# Substitutions in a nanobody designed against a cytochrome c oxidase subunit

The starting design was a 125-residue nanobody (VHH), modelled against helices and adjoining loops of a eukaryotic cytochrome c oxidase subunit. All structures and binding effects described here, however plausible, were computed and not measured.

Target sequence: MTVKLETAPRDRRVPTQNQAKACYMYYNSWHQCKYDFSEDEPQCKKLNTWAHAMCPDEWFERWEAQREAGTYAGPVPGEKEGGH

Starting design: QVQLVESGGGSVQAGGSLRLSCAASGNVSRIEEMGWFRQGPGKEREGVASIYTQLGSTYYTDSVKGRFTISQDNAKNTIYLQMNSLKPEDTAMYFCAGARYVILDEITEAHYAYWGRGTQVTVSS

Predicted structure:
Amino acid sequence: MTVKLETAPRDRRVPTQNQAKACYMYYNSWHQCKYDFSEDEPQCKKLNTWAHAMCPDEWFERWEAQREAGTYAGPVPGEKEGGH
Amino acid sequence: QVQLVESGGGSVQAGGSLRLSCAASGNVSRIEEMGWFRQGPGKEREGVASIYTQLGSTYYTDSVKGRFTISQDNAKNTIYLQMNSLKPEDTAMYFCAGARYVILDEITEAHYAYWGRGTQVTVSS
């Protein structure tokens, strides 16, 4: 997948510090948003853009592979809440 | 499943203050954003303030900036809305809401999955 690299859209709510935590937050939010709505939902598209901007490509690719393999450690949409 | 319970509503005169609380219980680990909405008589429900639970970052609609403050107490799974310099226009049913992902740029109620029953705030002139 080729992602056009641009300056991240402005999000006044997130400082530049804690970039790893913000990356994880946007990435997980993107998947949950897609599950609840669709990839075409504007809010979900924004979350994808922010996740790609904040996350190293290697992390993003690793997490996507883990989701396909069923080994992702973070939240997975549709799984039983409160499990584990 | 998540339950949200608001408290702190009531009647005050213009210029007064109130503090709303919202206690979350259940599977709260899935909540990424919490916020306050309000609905005045004959009006559509609108976003007031929100907070990213992980980072603590806050957002306010323009009409309440400088007067309202949203905050959280992670130990109690509770958010607050401190409302100062209240105006009759602030009269509304105030709802606590939670979302399973962060909402960028604009607070949109369609993306909030969990809702409290609301608490009435009445500001008399």
């Amino acid at each position: 997948m080729t992602v056009k690299l641009e300056t991240a859209p402005r999000d006044r709510r997130v400082p530049t510090q804690n970039q790893a935590k913000a990356c994880y937050m946007y990435y997980n939010s993107w998947h949950q948003c897609k599950y609840d709505f669709s990839e075409d939902e504007p809010q979900c598209k924004k979350l994808n853009t922010w996740a790609h901007a904040m996350c190293p490509d290697e992390w993003f690719e690793r997490w996507e592979a883990q989701r396909e393999a069923g080994t992702y450690a973070g939240p997975v949409p549709g799984e039983k809440e409160g499990g584990h | 499943q998540v339950q949200l319970v608001e408290s702190g509503g009531g009647s005050v005169q213009a210029g007064g203050s109130l503090r709303l609380s919202c206690a979350a219980s259940g599977n709260v680990s899935r909540i990424e954003e919490m916020g306050w909405f309000r609905q005045g008589p004959g009006k559509e429900r609108e976003g007031v303030a929100s907070i990213y639970t992980q980072l603590g970052s806050t957002y306010y609609t323009d009409s309440v900036k400088g007067r309202f403050t949203i905050s959280q107490d992670n130990a109690k799974n509770t958010i607050y809305l401190q409302m100062n310099s209240l105006k009759p226009e602030d009269t509304a049913m105030y709802f606590c809401a939670g979302a399973r992902y962060v909402i960028l740029d604009e607070i949109t109620e369609a993306h909030y999955a969990y809702w409290g029953r609301g608490t009435q705030v009445t500001v008399s002139s």

Residues are numbered sequentially along each chain, not by an antibody scheme. The binder's CDR3 loop lay across the target's helices, from Met25 to Trp50. CDR2 met target Arg13, Lys21, Ala22 and Met25, while CDR1 reached target Arg13, Pro75 and Glu81. Each mutant was built from and compared with the best design so far, termed the reference.

## Arg100→Tyr

Binder Arg100, in CDR3, lay against target Gln32 and formed salt bridges with Asp36 and Glu81. Its replacement by tyrosine was predicted to weaken binding greatly. The mutant could not be placed reliably on the target, possibly because a neutral ring cannot pair with those carboxylates as arginine does.

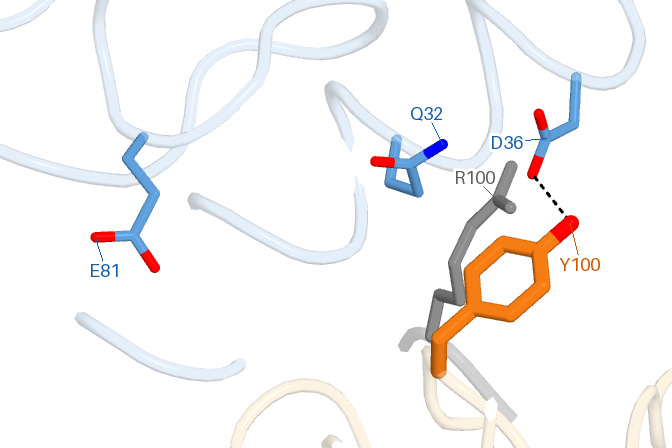
Arg100→Tyr, with the old side chain in gray, the new one in orange, and target Gln32, Asp36 and Glu81 in blue. Only one of the repeated predictions is pictured each time, with dashes for its possible hydrogen bonds; only those that persist from model to model count as bonds in the text.

## Asp105→Glu

Asp105 in CDR3 formed a salt bridge with target Lys46. Versus the reference, the glutamate mutant was predicted to bind better, and it became the new reference. Glu105 kept the bridge and also rested against the lysine, suggesting that the extra methylene added contact while preserving the charge pair.

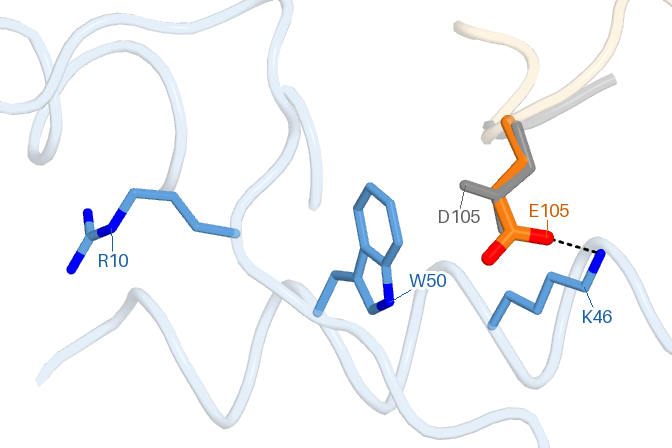
Asp105→Glu with target Arg10, Lys46 and Trp50.

## Asn27→His, Val102→Tyr and Leu104→Asp

These substitutions were made together. Asn27 in CDR1 grazed target Glu81 and Gly82. In CDR3, Val102 contacted target Met25 and Tyr26 and made a backbone hydrogen bond to Ser29, while binder Leu104 sat among target Tyr26, Lys46, Leu47 and Trp50.

The mutant complex was predicted to form far less readily. No dependable binding mode emerged. A carboxylate in the leucine's largely nonpolar site, or a bulky ring in place of valine, could have been responsible, but the effects were not separated.

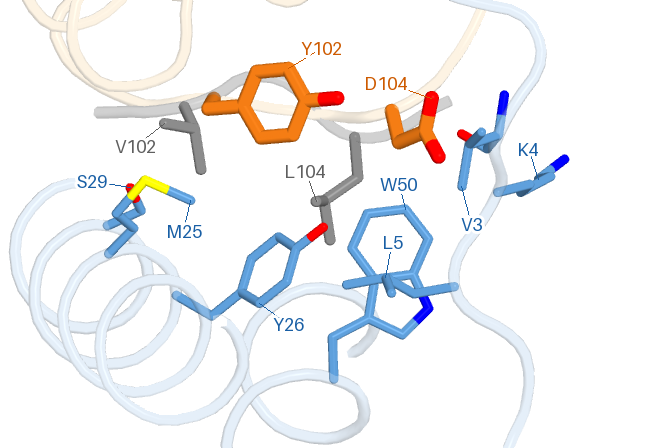
Val102→Tyr and Leu104→Asp with target residues including Met25, Tyr26, Ser29 and Trp50.

## Ala110→Lys

Ala110 in CDR3 made only glancing contact with target Phe37. With lysine there, the predicted affinity rose, and the substitution was retained. Lys110 lay against target Phe37 and formed a salt bridge with Glu41. Lysine probably suited the site by offering a hydrocarbon stem to the ring and a positive tip to the acid.

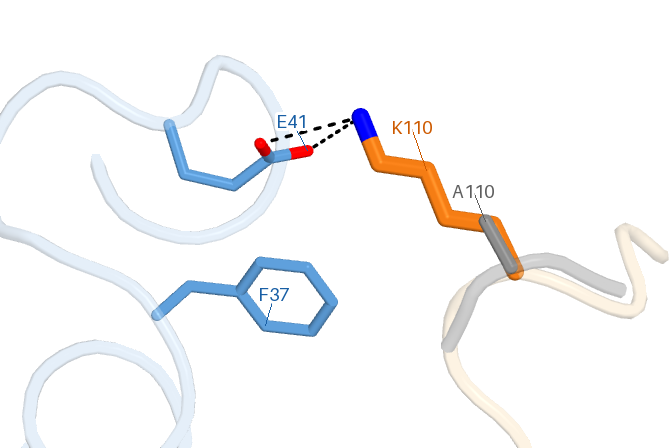
Ala110→Lys with target Phe37 and Glu41.

## Arg30→Ser

Arg30 in CDR1 donated a hydrogen bond to the backbone of target Glu79. Serine left predicted binding essentially unchanged and was not adopted. It made no lasting contact, while binder Gln54 gained a backbone hydrogen bond to target Lys21. The arginine's bond was apparently minor or readily offset.

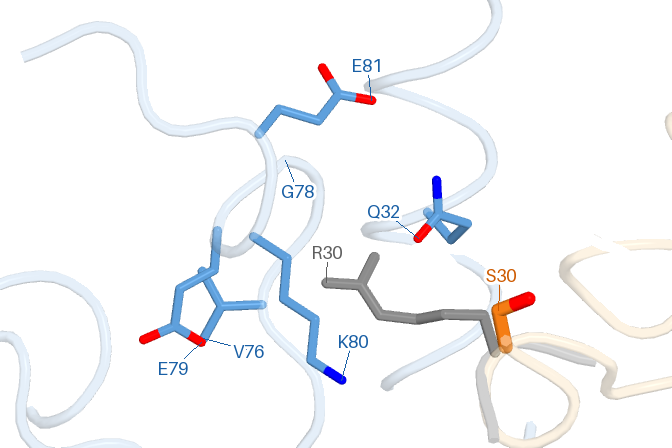
Arg30→Ser with target residues including Glu79, Lys80 and Glu81.

## Ile103→Phe

Ile103 in CDR3 made a backbone hydrogen bond to target Arg13. Relative to the reference, the phenylalanine mutant was predicted to bind far worse. That bond survived, and binder Leu104 gained contact with target Asp11, but binder Glu105, Lys110 and His111 lost their packing against target Trp50, Phe37 and Glu41, respectively. The larger ring may have displaced the rest of the loop.

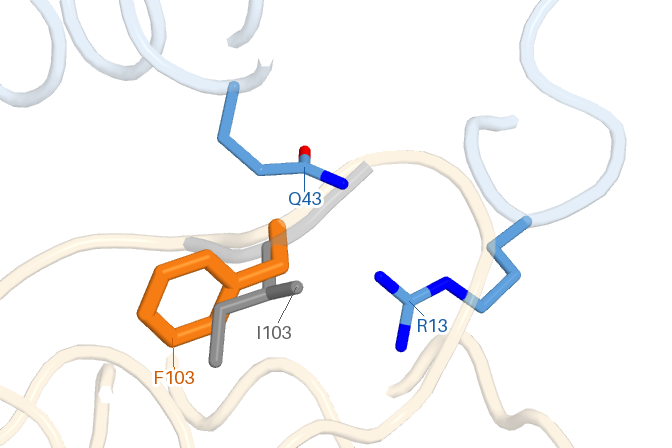
Ile103→Phe with target Arg13 and Gln43.

## Glu33→Tyr

Glu33 in CDR1 formed a salt bridge with target Arg13. Upon substitution by tyrosine, the complex was predicted to form much less readily. Tyr33 had no persistent partner. Binder Ser50 lost its hydrogen bond to target Arg13, and binder Tyr52 lost its contacts with target Asp11 and Arg13, although binder Leu55 now met target Ala22. The ring plausibly crowded the residues gathered around the arginine.

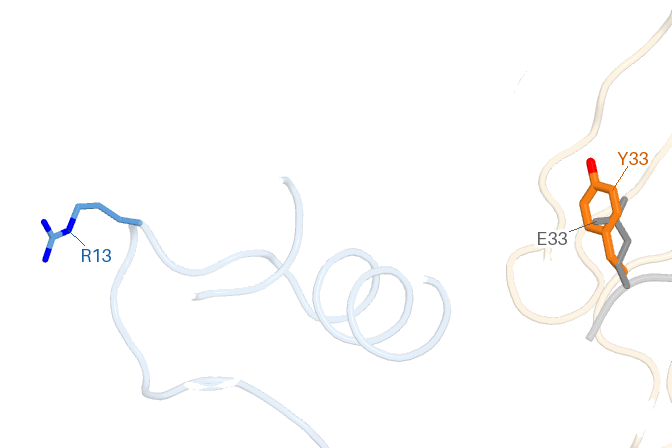
Glu33→Tyr with target Arg13.

## Leu55→Ile

Leu55 in CDR2 rested against target Val14, Lys21 and Met25. With isoleucine, the computed affinity stayed about where it was, and the reference was kept. Ile55 touched the same residues, as might be expected of an isomer. Binder Glu33 and Ser50 lost their polar links to target Arg13, as did binder Tyr52 to target Asp11. Those links therefore seemed dispensable, and their loss alone probably did not explain the Glu33→Tyr result.

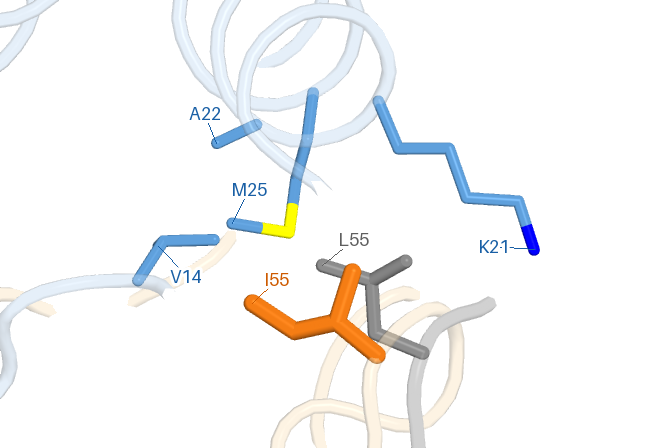
Leu55→Ile with target Val14, Lys21, Ala22 and Met25.

## Tyr101→Phe, Thr108→Asp and His111→Tyr

This mutant combined three CDR3 substitutions. Binder Tyr101 contacted target Ser29, Gln32, Cys33 and Asp36, whereas binder Thr108 had no regular partner. Binder His111 lay against target Phe37, Glu41 and Gln43 and hydrogen-bonded to Glu41.

Together the substitutions strengthened predicted binding, and all were carried forward. Phe101 exchanged contact with target Asp36 for Phe37 and Leu47, binder Tyr111 reproduced the histidine's contacts, and Asp108 remained unengaged. Removing the hydroxyl at position 101 may have let the ring settle among nonpolar side chains, but no single substitution could be credited.

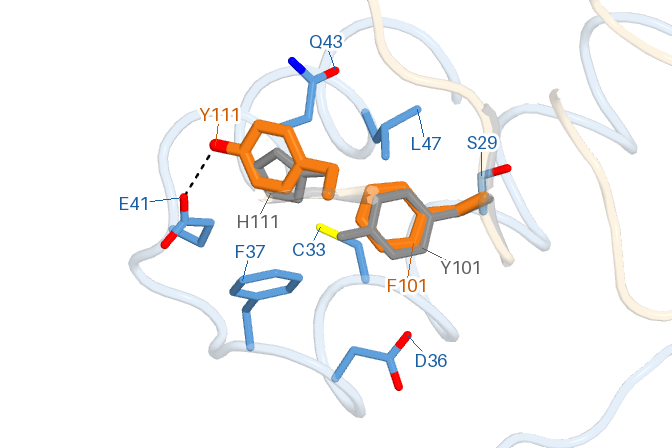
Tyr101→Phe and His111→Tyr with target residues including Cys33, Phe37, Glu41 and Leu47.

## Ser50→Tyr

Ser50 in CDR2 hydrogen-bonded to target Arg13. The tyrosine mutant was predicted to bind about as well as the reference and was set aside. Tyr50 made no stable contact, and binder Glu106 lost a hydrogen bond to target Gln43, so neither bond appeared essential.

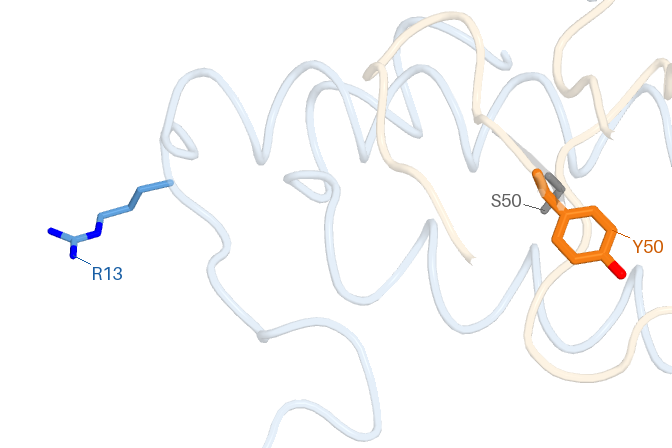
Ser50→Tyr with target Arg13.

## Tyr59→Ser

Tyr59 in CDR2 leaned against target Arg13. Upon its replacement by serine, the complex was predicted to form about as readily, and the reference stood. The short side chain no longer engaged the target, implying that the ring had contributed little.

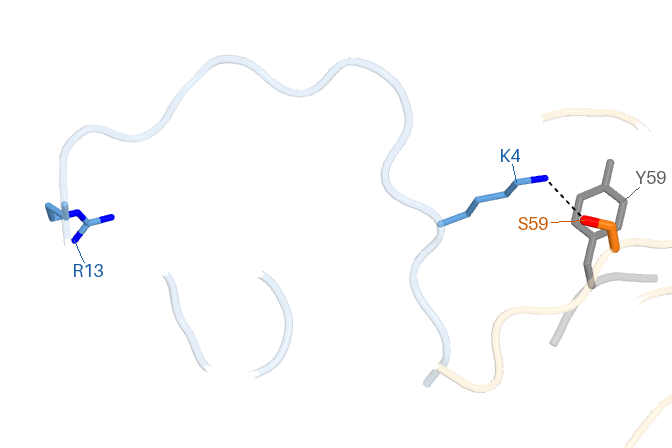
Tyr59→Ser with target Lys4 and Arg13.

## Thr58→Ser

Thr58 in CDR2 only brushed target Arg13. With serine, the modelled affinity held roughly level, and threonine was kept. The contact remained marginal, so the missing methyl group probably had little part in the interface.

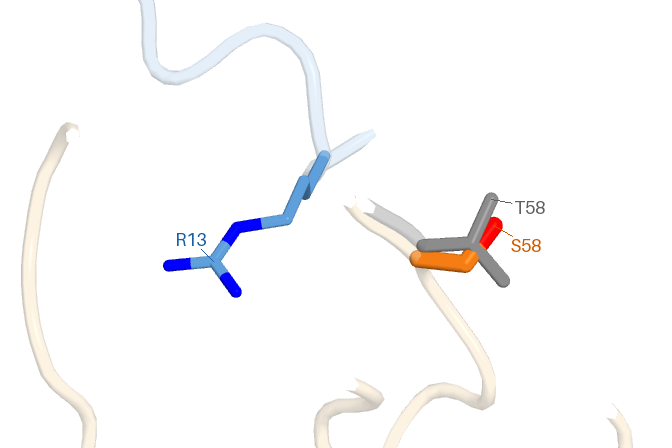
Thr58→Ser with target Arg13.

## Thr58→Asn

The same binder threonine, at the fringe of target Arg13, was next changed to asparagine. This left predicted binding much the same and was not retained. Asn58 was just as loosely engaged, consistent with a peripheral position that accepts various small polar residues.

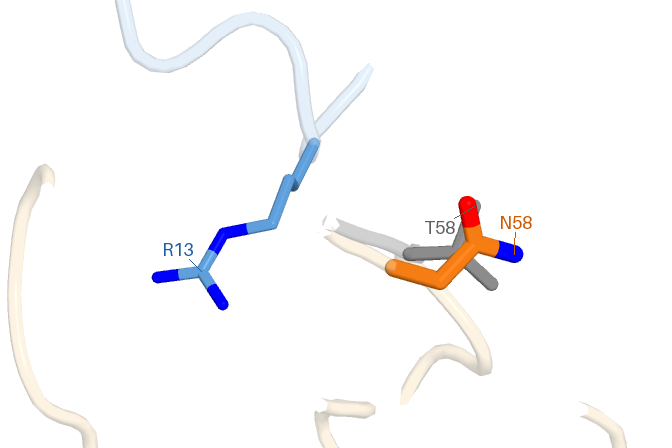
Thr58→Asn with target Arg13.

## Arg30→Gln

In the current reference, binder Arg30 lay against target Glu81 and formed a salt bridge with it. The glutamine mutant was computed to bind about equally well, and arginine stayed. Like serine earlier, Gln30 found no lasting partner. The charge pair with this target loop may have been too exposed to add much.

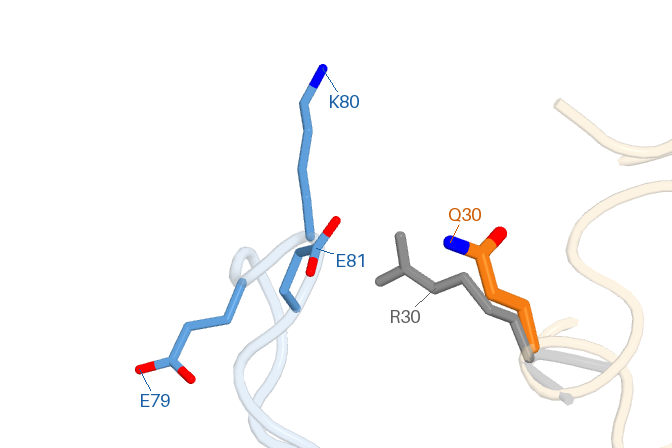
Arg30→Gln with target Glu79, Lys80 and Glu81.

## Ser57→Phe

Ser57 in CDR2 touched target Arg13 and hydrogen-bonded to its backbone. After substitution by phenylalanine, the complex was expected to form about as readily, leaving the reference in place. Phe57 kept neither interaction, which suggested that this link to the arginine was also expendable.

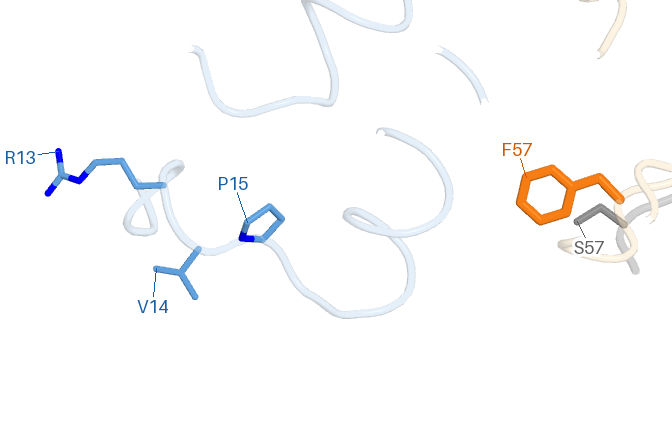
Ser57→Phe with target Arg13, Val14 and Pro15.

## Tyr111→Phe

Binder Tyr111 contacted target Phe37, Glu41 and Gln43, with a hydrogen bond to Glu41. With phenylalanine, the predicted affinity scarcely moved, and tyrosine was kept. The bond disappeared while the packing persisted, so the ring probably mattered more than its hydroxyl.

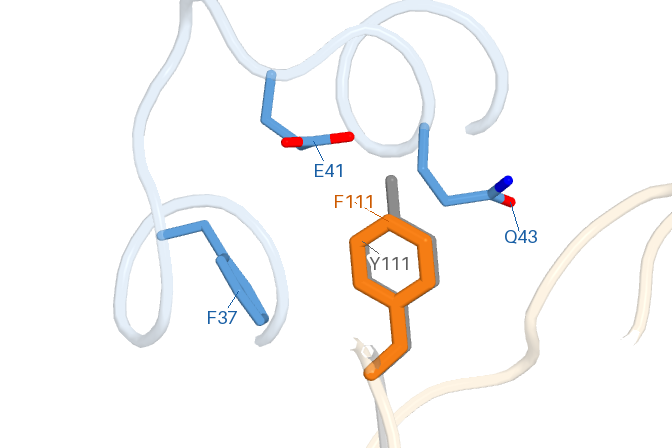
Tyr111→Phe with target Phe37, Glu41 and Gln43.

## Ser50→Thr, Leu104→Lys and Tyr114→Asn

Before this combined change, binder Ser50 hydrogen-bonded to target Arg13, and Tyr114 in CDR3 skimmed target Glu81. Binder Leu104 occupied the site lined by target Tyr26, Lys46, Leu47 and Trp50, with a backbone hydrogen bond to Gln43.

The substitutions greatly weakened predicted binding. Thr50 and Asn114 held no consistent contacts. Lys104 kept the backbone bond, still touched target Tyr26 and Trp50 and hydrogen-bonded to Tyr26, but lost Lys46 and Leu47. Binder Glu105 and Lys110 came away from target Trp50 and Phe37, respectively, while binder Gln54 gained contact with target Met25. A charge in the leucine's site was a likely cause, in keeping with the mutant containing Leu104→Asp, although neither charged residue was tested alone.

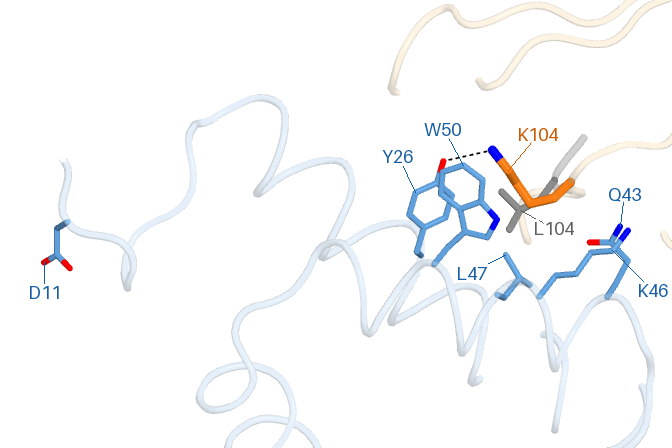
Leu104→Lys with target residues including Tyr26, Lys46, Leu47 and Trp50.

## Glu33→Asp

By this stage, binder Glu33 made only faint contact with target Arg13. Versus the reference, the aspartate mutant was predicted to bind similarly, and it was not adopted. Asp33 did not engage the target, which supported the inference that tyrosine had done harm through its bulk more than by removing a salt bridge.

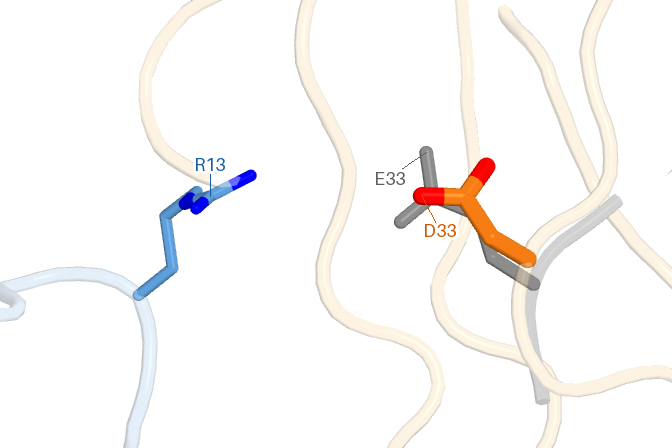
Glu33→Asp with target Arg13.

## The final design

The best design carried Tyr101→Phe, Asp105→Glu, Thr108→Asp, Ala110→Lys and His111→Tyr, all in CDR3. It was predicted to bind far better than the starting design, and its interface was modelled with confidence.

Final sequence: QVQLVESGGGSVQAGGSLRLSCAASGNVSRIEEMGWFRQGPGKEREGVASIYTQLGSTYYTDSVKGRFTISQDNAKNTIYLQMNSLKPEDTAMYFCAGARFVILEEIDEKYYAYWGRGTQVTVSS

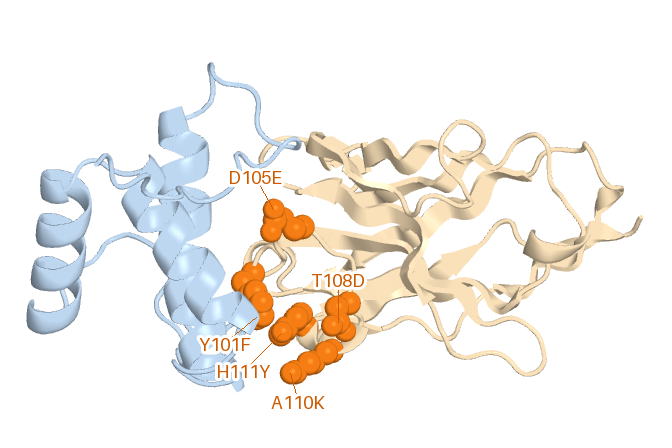
The final complex, with the target in pale blue, the binder in pale orange and the substituted side chains as orange spheres.

## What the predictions favored

The predictions favored an interface carried by CDR3 against the target's helices. Its center was nonpolar: an aromatic ring at binder position 101 near target Phe37 and Leu47, compact aliphatic residues at 102 and 103, and leucine at 104 against target Tyr26, Leu47 and Trp50. A ring at binder position 111 also met target Phe37, with its hydroxyl optional. Long charged side chains surrounded this center, pairing binder Arg100 with target Asp36, binder Glu105 with target Lys46, and binder Lys110 with target Glu41.

Binder positions 30, 50, 55, 57, 58 and 59 tolerated the single substitutions tried but gained nothing from them. The predictions disfavored aromatic replacements at binder positions 33, 100 and 103. On the less direct evidence of combined mutants, they also argued against a charge of either sign at 104 and possibly a large ring at 102.